A nanobody against a bacterial HigB family toxin

The target is a HigB family toxin from a bacterial type II toxin-antitoxin system, with this sequence: MRIIAWSTLAAYVEGHPETAVPLTRWRTLLRAAKWASMDDVRRAAPNATVLNAERVKFEVAGGKHRLIVVIDFGRQIAFVKFIGTHGEYDKIDALTVSRF

The starting binder is a 125-residue nanobody (VHH): QVQLVESGGGLVQAGGSLRLSCAASGRTSSIAIVGWFRQAPGKEREFVAAIRWRGGNTYYADSVKGRFTISRDNAKNTVYLQMNSLKPEDTAVYYCAATDLLTSLYSTTELYEYWGQGTQVTVSS

Predicted starting complex, target first:
């Protein structure tokens, strides 16, 4: 599926070098994925937590960072809504955040 | 959607020089770092040199420092590897690679998304 936008995550890597390898692996997973439902997400991604019908949280770099995406299964697009530290994640509403 | 094409490989005697080219096309504005890697038969790919696409900072493996120079032609979207004082141990397939990540992990092959086909460099004694 397509990622909108990877450039947001690439910019985050610049400030958080420990995220380079795990976000590269996440991009590889997402680009190859053809998920039709949240059950497919749960089977494929052990670091994922399904938040609702459209939102998924991923733990990154040993859980030090959180990534939230909205998945459009019909269009095969993952929209990046949040990337931040564990502490930043605790301060936002994961179900509504739209930082990007 | 970046394509990389290497050229300039060949056979050269020890002490000689070669200049490798890496021509980039497609979404070249997304490139953050271009690296050169090499692989000798029976060995893993090893880092040779890297250059930041913007700003032009350069990095070298210890084994090539002072002999190899990486550079970029901004007008041509092309990265060069000038290889001087070549040794038989420099014999390998040389690969150009690109990443859109700006990172100090420039020697880590996993971080490079785009790879060229490779060009053979053979240094005879």
């Amino acid at each position: 599926m397509r990622i909108i936008a990877w450039s947001t995550l690439a910019a985050y890597v610049e400030g958080h070098p420990e995220t380079a390898v795990p976000l590269t692996r996440w991009r590889t997973l997402l680009r190859a994925a053809k998920w039709a439902s949240m059950d497919d997400v749960r089977r494929a991604a052990p670091n994922a937590t399904v938040l609702n019908a459209e939102r998924v949280k991923f733990e990154v770099a040993g859980g030090k960072h959180r990534l939230i995406v909205v998945i459009d299964f019909g269009r095969q697009i993952a929209f990046v809504k949040f990337i931040g530290t564990h502490g930043e994640y605790d301060k936002i509403d994961a179900l509504t955040v739209s930082r990007f | 959607q970046v394509q990389l094409v290497e050229s300039g490989g060949g056979l050269v005697q020890a002490g000689g020089s070669l200049r490798l080219s890496c021509a980039a096309s497609g979404r070249t504005s997304s490139i953050a770092i271009v690296g050169w890697f090499r692989q000798a038969p029976g060995k893993e790919r090893e880092f040779v040199a890297a250059i930041r696409w913007r700003g032009g900072n350069t990095y070298y493996a210890d084994s090539v420092k002072g002999r190899f120079t990486i550079s970029r032609d901004n007008a041509k979207n092309t990265v060069y590897l000038q290889m001087n004082s070549l040794k038989p141990e420099d014999t390998a397939v040389y690969y150009c690679a690109a990443t859109d990540l700006l990172t100090s992990l420039y020697s880590t092959t996993e971080l490079y998304e785009y790879w060229g086909q490779g060009t053979q460099v053979t240094v005879s004694s």

The site is a helical surface of the target made up of W6, A10, V13, E14, P17, A20, V21, T24, R25, R27 and R31. The starting nanobody meets it through its CDR3 loop, where all the edited residues lie. Residues are numbered sequentially along each chain, not by an antibody scheme. All structures and binding changes here are computational predictions, with no laboratory measurement behind them. Each mutant is built on the current lead and compared with it, beginning with the starting design.

1. The edit E113K replaces a binder glutamate that forms salt bridges with target R27 and R31. The mutant scores far below the starting design, which remains the current lead. The model cannot place it on the target with confidence. A likely reason is the charge reversal, which removes both bridges and points a positive side chain at two arginines.

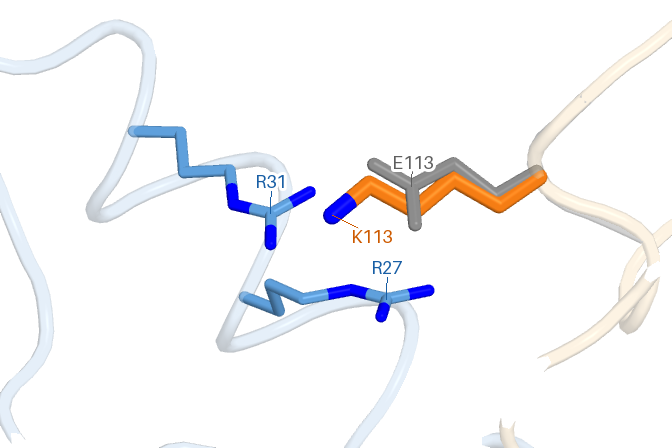
E113K laid onto the earlier pose beside target R27 and R31, with the old side chain gray, the new one orange and target residues blue. In every panel, a dashed line is a polar contact in that particular model; only those that persist from model to model count as bonds in the text.

2. E113R exchanges the same glutamate, the partner of target R27 and R31, for arginine. Predicted binding is much weaker, and no reliable pose emerges. Arginine offers more hydrogen-bonding groups than lysine but has the same charge, so the two results together suggest that this position needs to complement the target's positive patch.

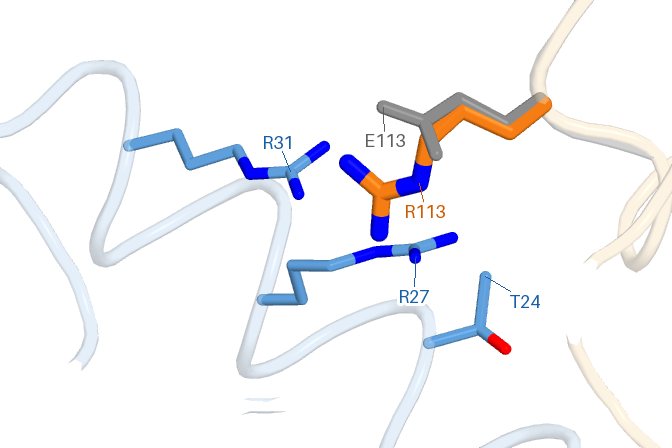
E113R laid onto the earlier pose, with target T24, R27 and R31.

3. E110P alters a glutamate that lies against target R25 and forms a salt bridge with it. This mutant falls far below the current lead, and its placement is uncertain. Proline cannot pair with the arginine and also restricts the loop backbone. Either effect could account for the loss.

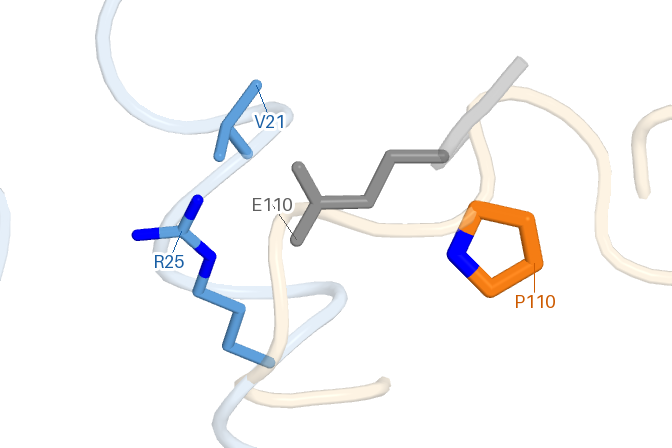
E110P laid onto the earlier pose, with target V21 and R25.

4. L101F+E110D changes both the leucine nestled against target W6, A10 and V13 and the glutamate paired with target R25. Predicted binding drops sharply, leaving no dependable structure to inspect. Phenylalanine may crowd the nonpolar patch, while aspartate keeps the charge but may be too short to reach R25. This mutant alone cannot separate the two effects.

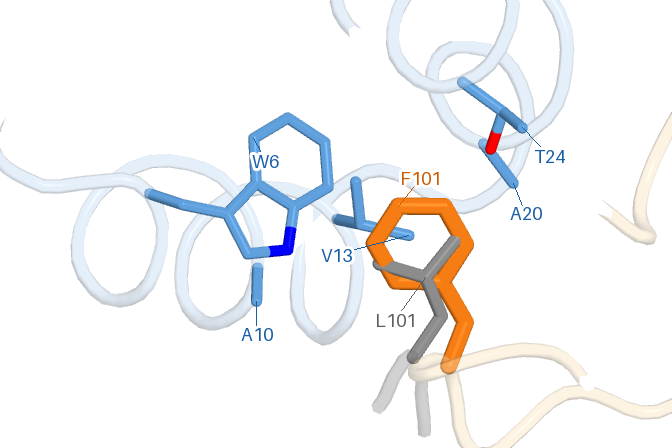
The L101F edit with target W6, A10, V13, A20 and T24.

5. L101Y+E113Y puts tyrosines in place of the leucine at target W6, A10 and V13 and the glutamate that bridges target R27 and R31. The pair scores far below the current lead and has no well-defined binding mode. Losing the charge at 113 would fit mutants 1 and 2, but the large ring and hydroxyl at 101 could also contribute.

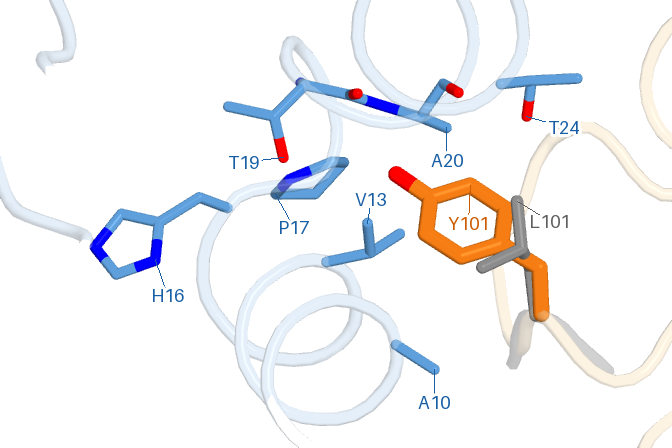
L101Y laid onto the earlier pose, with target residues including A10, V13, A20 and T24.

6. L101K+L102F replaces neighbouring leucines, the first in contact with target W6, A10 and V13 and the second with target E14. Predicted binding is far weaker, and the modelled complex is unreliable. Burying a charged lysine against nonpolar residues is a plausible cause. The effect of phenylalanine at 102 is not isolated.

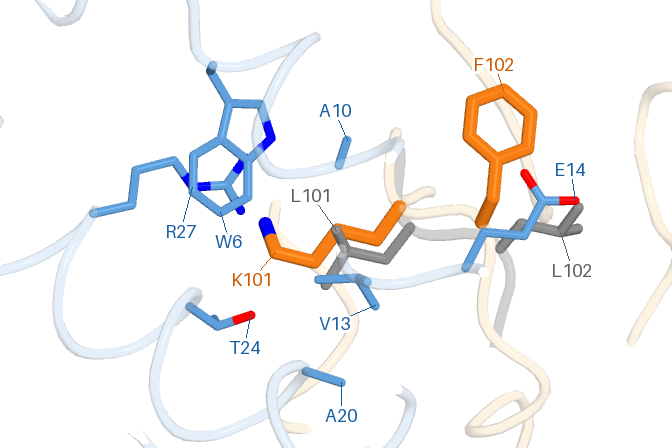
L101K+L102F laid onto the earlier pose, with target residues including W6, A10, V13 and E14.

7. L111F enlarges a leucine that rests against target A20, V21 and T24. The result is a score far below that of the current lead, without a trustworthy pose. These small target side chains lie along a helix, and they may leave too little room for a rigid aromatic ring, even though it is hydrophobic.

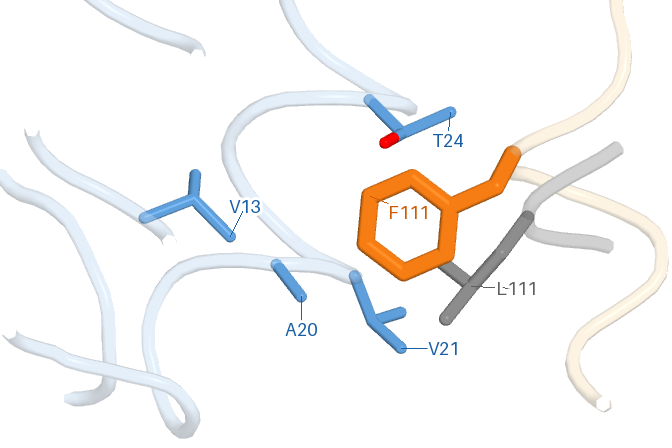
L111F with target V13, A20, V21 and T24.

8. L111D puts an acid at the same contact with target A20, V21 and T24. Here too, predicted binding is much weaker and the binder's position is unresolved. None of the three target residues can balance a negative charge, so aspartate probably pays for shedding water while giving up the leucine's nonpolar contact.

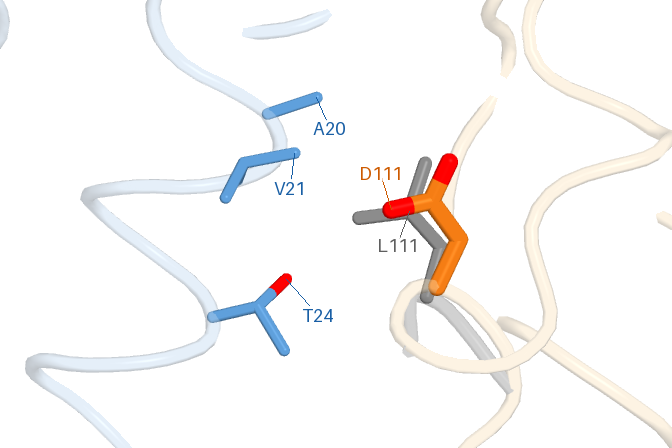
L111D laid onto the earlier pose, with target A20, V21 and T24.

9. L102D swaps the leucine lying against target E14 for aspartate. The mutant scores far below the current lead, and the model finds no convincing arrangement for it. Repulsion between the two carboxylates is the simplest explanation, perhaps compounded by the loss of a side chain large enough to cover part of the glutamate.

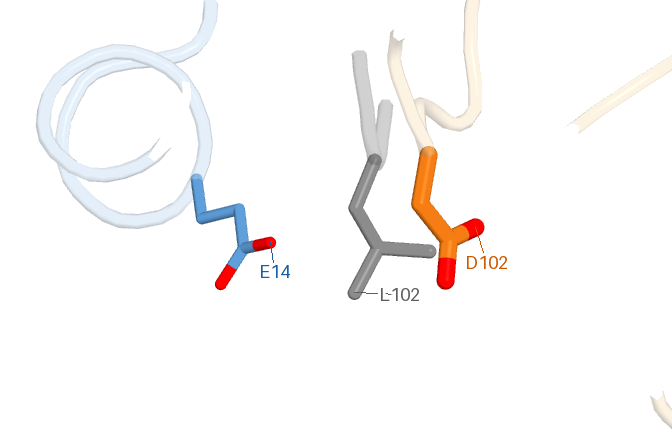
L102D with target E14.

10. L101F, now made alone, replaces the leucine that meets target W6, A10 and V13. Predicted binding is weaker, and the pose is uncertain. The ring apparently fits this patch less well than leucine does. The loss is smaller than in mutant 4, which suggests that E110D added a penalty of its own there.

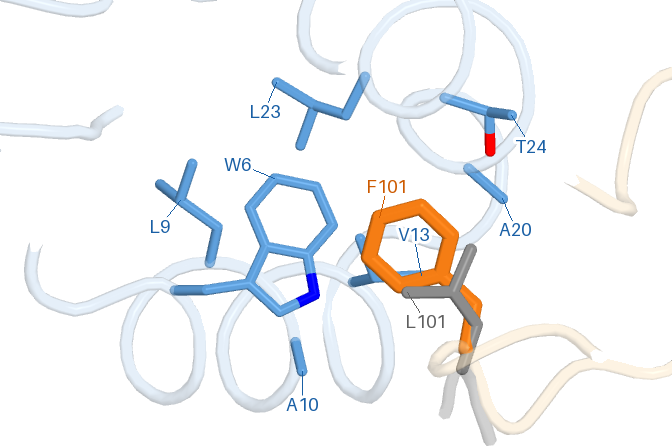
L101F with target residues including W6, A10, V13 and A20.

11. L105N changes a leucine that only grazes target P17, A20 and V21. The mutant scores far below the current lead and cannot be positioned reliably. So light a contact does not readily explain so large a loss. A polar amide may be unwelcome beside these nonpolar residues, or the leucine may help to hold the loop in shape.

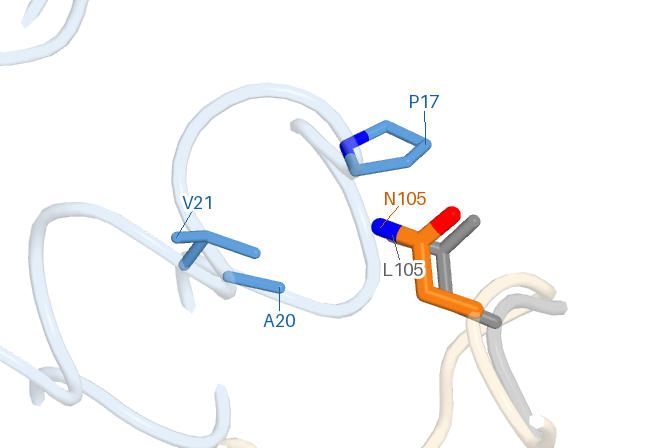
L105N with target P17, A20 and V21.

12. L102Y puts tyrosine in place of the leucine next to target E14. Predicted binding is stronger, and this mutant becomes the current lead. Y102 keeps the contact with E14, and binder R54, in CDR2, gains a salt bridge to the same glutamate. A broad, uncharged ring may cover E14 without the repulsion expected of aspartate, while helping to position it for the arginine.

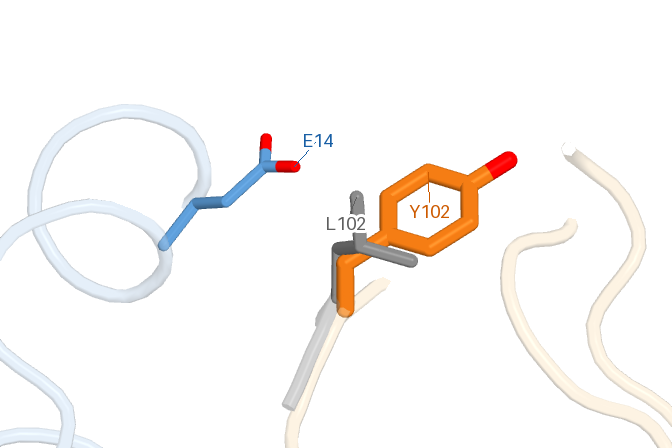
L102Y with target E14.

13. D100S removes an aspartate that forms a hydrogen bond with target W6 and a salt bridge with target R27. The score falls far below that of the current lead, and no clear pose remains. Serine can still form hydrogen bonds, but it is shorter and neutral. The carboxylate's ability to engage both target residues at once is probably what matters.

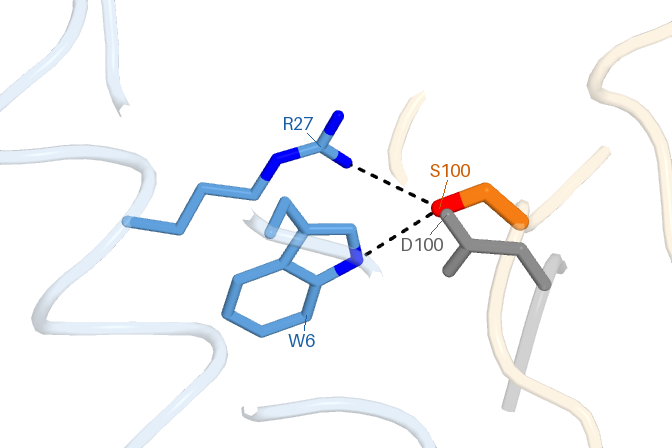
D100S with target W6 and R27.

14. L105V shortens a leucine that, in the current lead, lightly brushes target A20 and V21. The mutant scores above the current lead and replaces it, so L102Y and L105V are both carried forward. V105 itself makes only faint contact, with target P17 and A20, but its neighbours rearrange. Binder L101 and T103 now lie against A20, and binder E110 shifts its close contact from R25 to V21. Binder L111 loosens its hold on A20 and V21. A smaller side chain that stays nonpolar, unlike asparagine, may let the loop settle more comfortably against the helix.

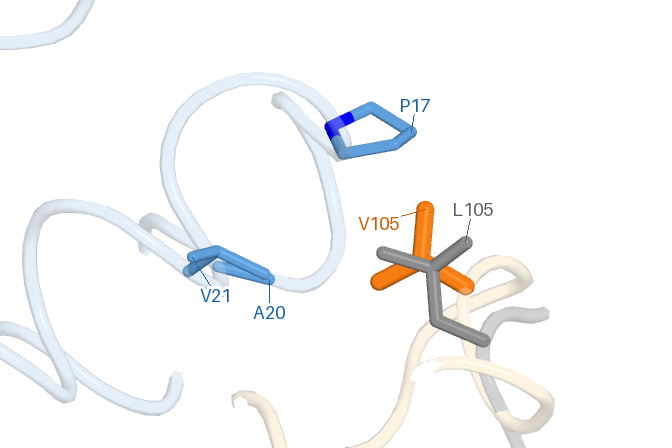
L105V with target P17, A20 and V21.

15. L101F is made on this new background, where the leucine contacts target A20 as well as W6, A10 and V13. Predicted binding is weaker, and the edit is not kept. F101 retains W6, A10 and V13 but loses A20. Binder D100 loses its hydrogen bond to W6, and binder T103 leaves A20. Binder E110 moves back from V21 to R25, L111 regains A20, and R52 in CDR2 gains a salt bridge with target E14. These gains evidently do not compensate, and the ring seems to displace the loop around it.

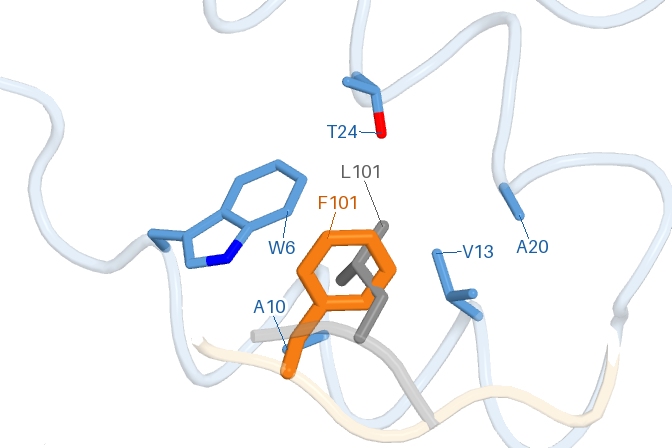
L101F with target W6, A10, V13, A20 and T24.

16. S104G strips the side chain from a serine at the edge of the interface, in marginal contact with target P17. The mutant scores far below the current lead, with no reliably modelled complex. The contact does not account for this. Glycine may make the loop too flexible to hold its binding shape.

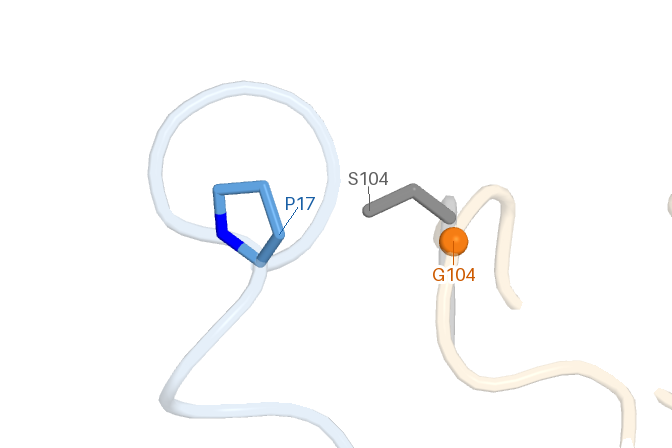
S104G with target P17.

17. L111G removes a leucine that now only skims target A20, V21 and T24. Predicted binding is far weaker, and the pose is again indeterminate. Even a loosely fitted side chain may fill space and support the loop. Taken with the phenylalanine and aspartate results, this points to a need for a medium-sized nonpolar residue.

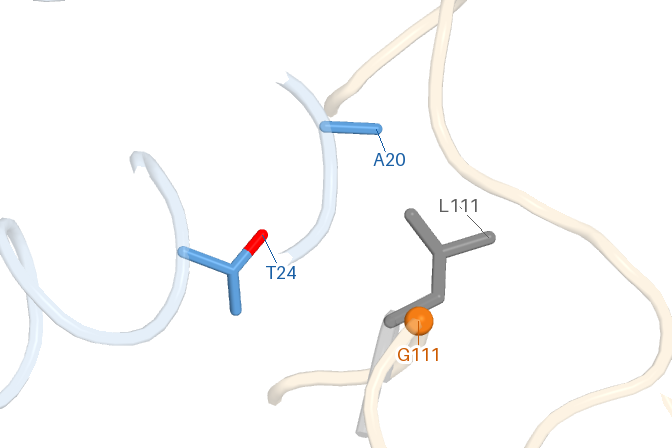
L111G laid onto the earlier pose, with target A20 and T24.

18. T108N+L111I changes a threonine in slight contact with target V21 and the leucine lying loosely over target A20, V21 and T24. This mutant scores above the current lead and takes its place. N108 remains at the fringe of V21, I111 fits closely against A20, and binder R52 gains a salt bridge with target E14. Isoleucine keeps the size and character of leucine but branches nearer the backbone, which may suit this surface. Neither edit is tested alone, so the gain belongs to the pair.

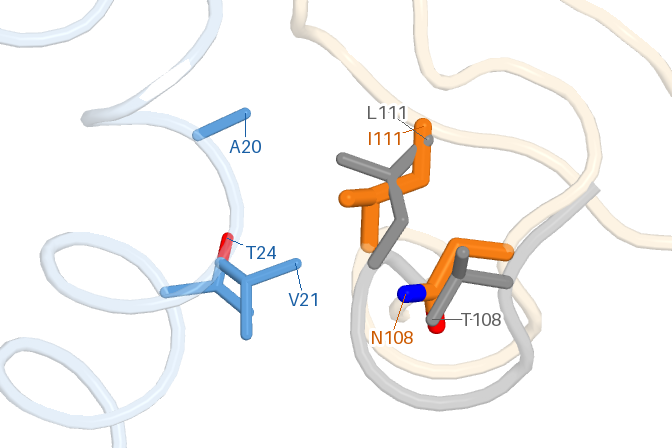
T108N+L111I with target A20, V21 and T24.

The best design overall carries L102Y+L105V+T108N+L111I. It scores far above the starting design, and its interface is predicted with confidence. Its sequence is: QVQLVESGGGLVQAGGSLRLSCAASGRTSSIAIVGWFRQAPGKEREFVAAIRWRGGNTYYADSVKGRFTISRDNAKNTVYLQMNSLKPEDTAVYYCAATDLYTSVYSNTEIYEYWGQGTQVTVSS

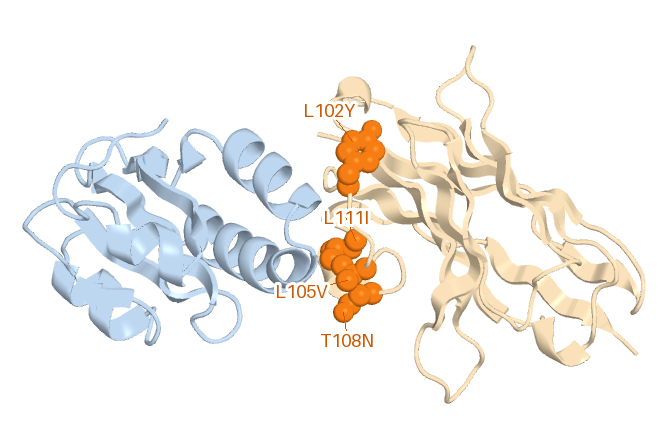
The whole final complex, with the target pale blue, the binder pale orange and the side chains that differ from the start shown as orange spheres.

For this target, the predictions favor a binder that matches the charged residues around a compact nonpolar patch. Acidic side chains at binder positions 100, 110 and 113 meet the target's arginines: D100 pairs with R27 and also hydrogen-bonds to W6, E110 pairs with R25, and E113 with R27 and R31. Target E14 is best served by an uncharged tyrosine at 102, with binder R52 and R54 supplying salt bridges.

On the nonpolar patch, the predictions favor aliphatic residues of moderate size: leucine at 101 against target W6, A10 and V13, valine at 105, and isoleucine at 111, which joins binder T103 against target A20. The support for I111 comes only in combination with N108. Serine at 104 is worth keeping despite its slight contact. The changes to avoid are a positive charge at 113, loss of the acid at 100, proline at 110, an acid at 102 or 111, aromatic rings at 101 or 111, a polar amide at 105, and glycine at 104 or 111.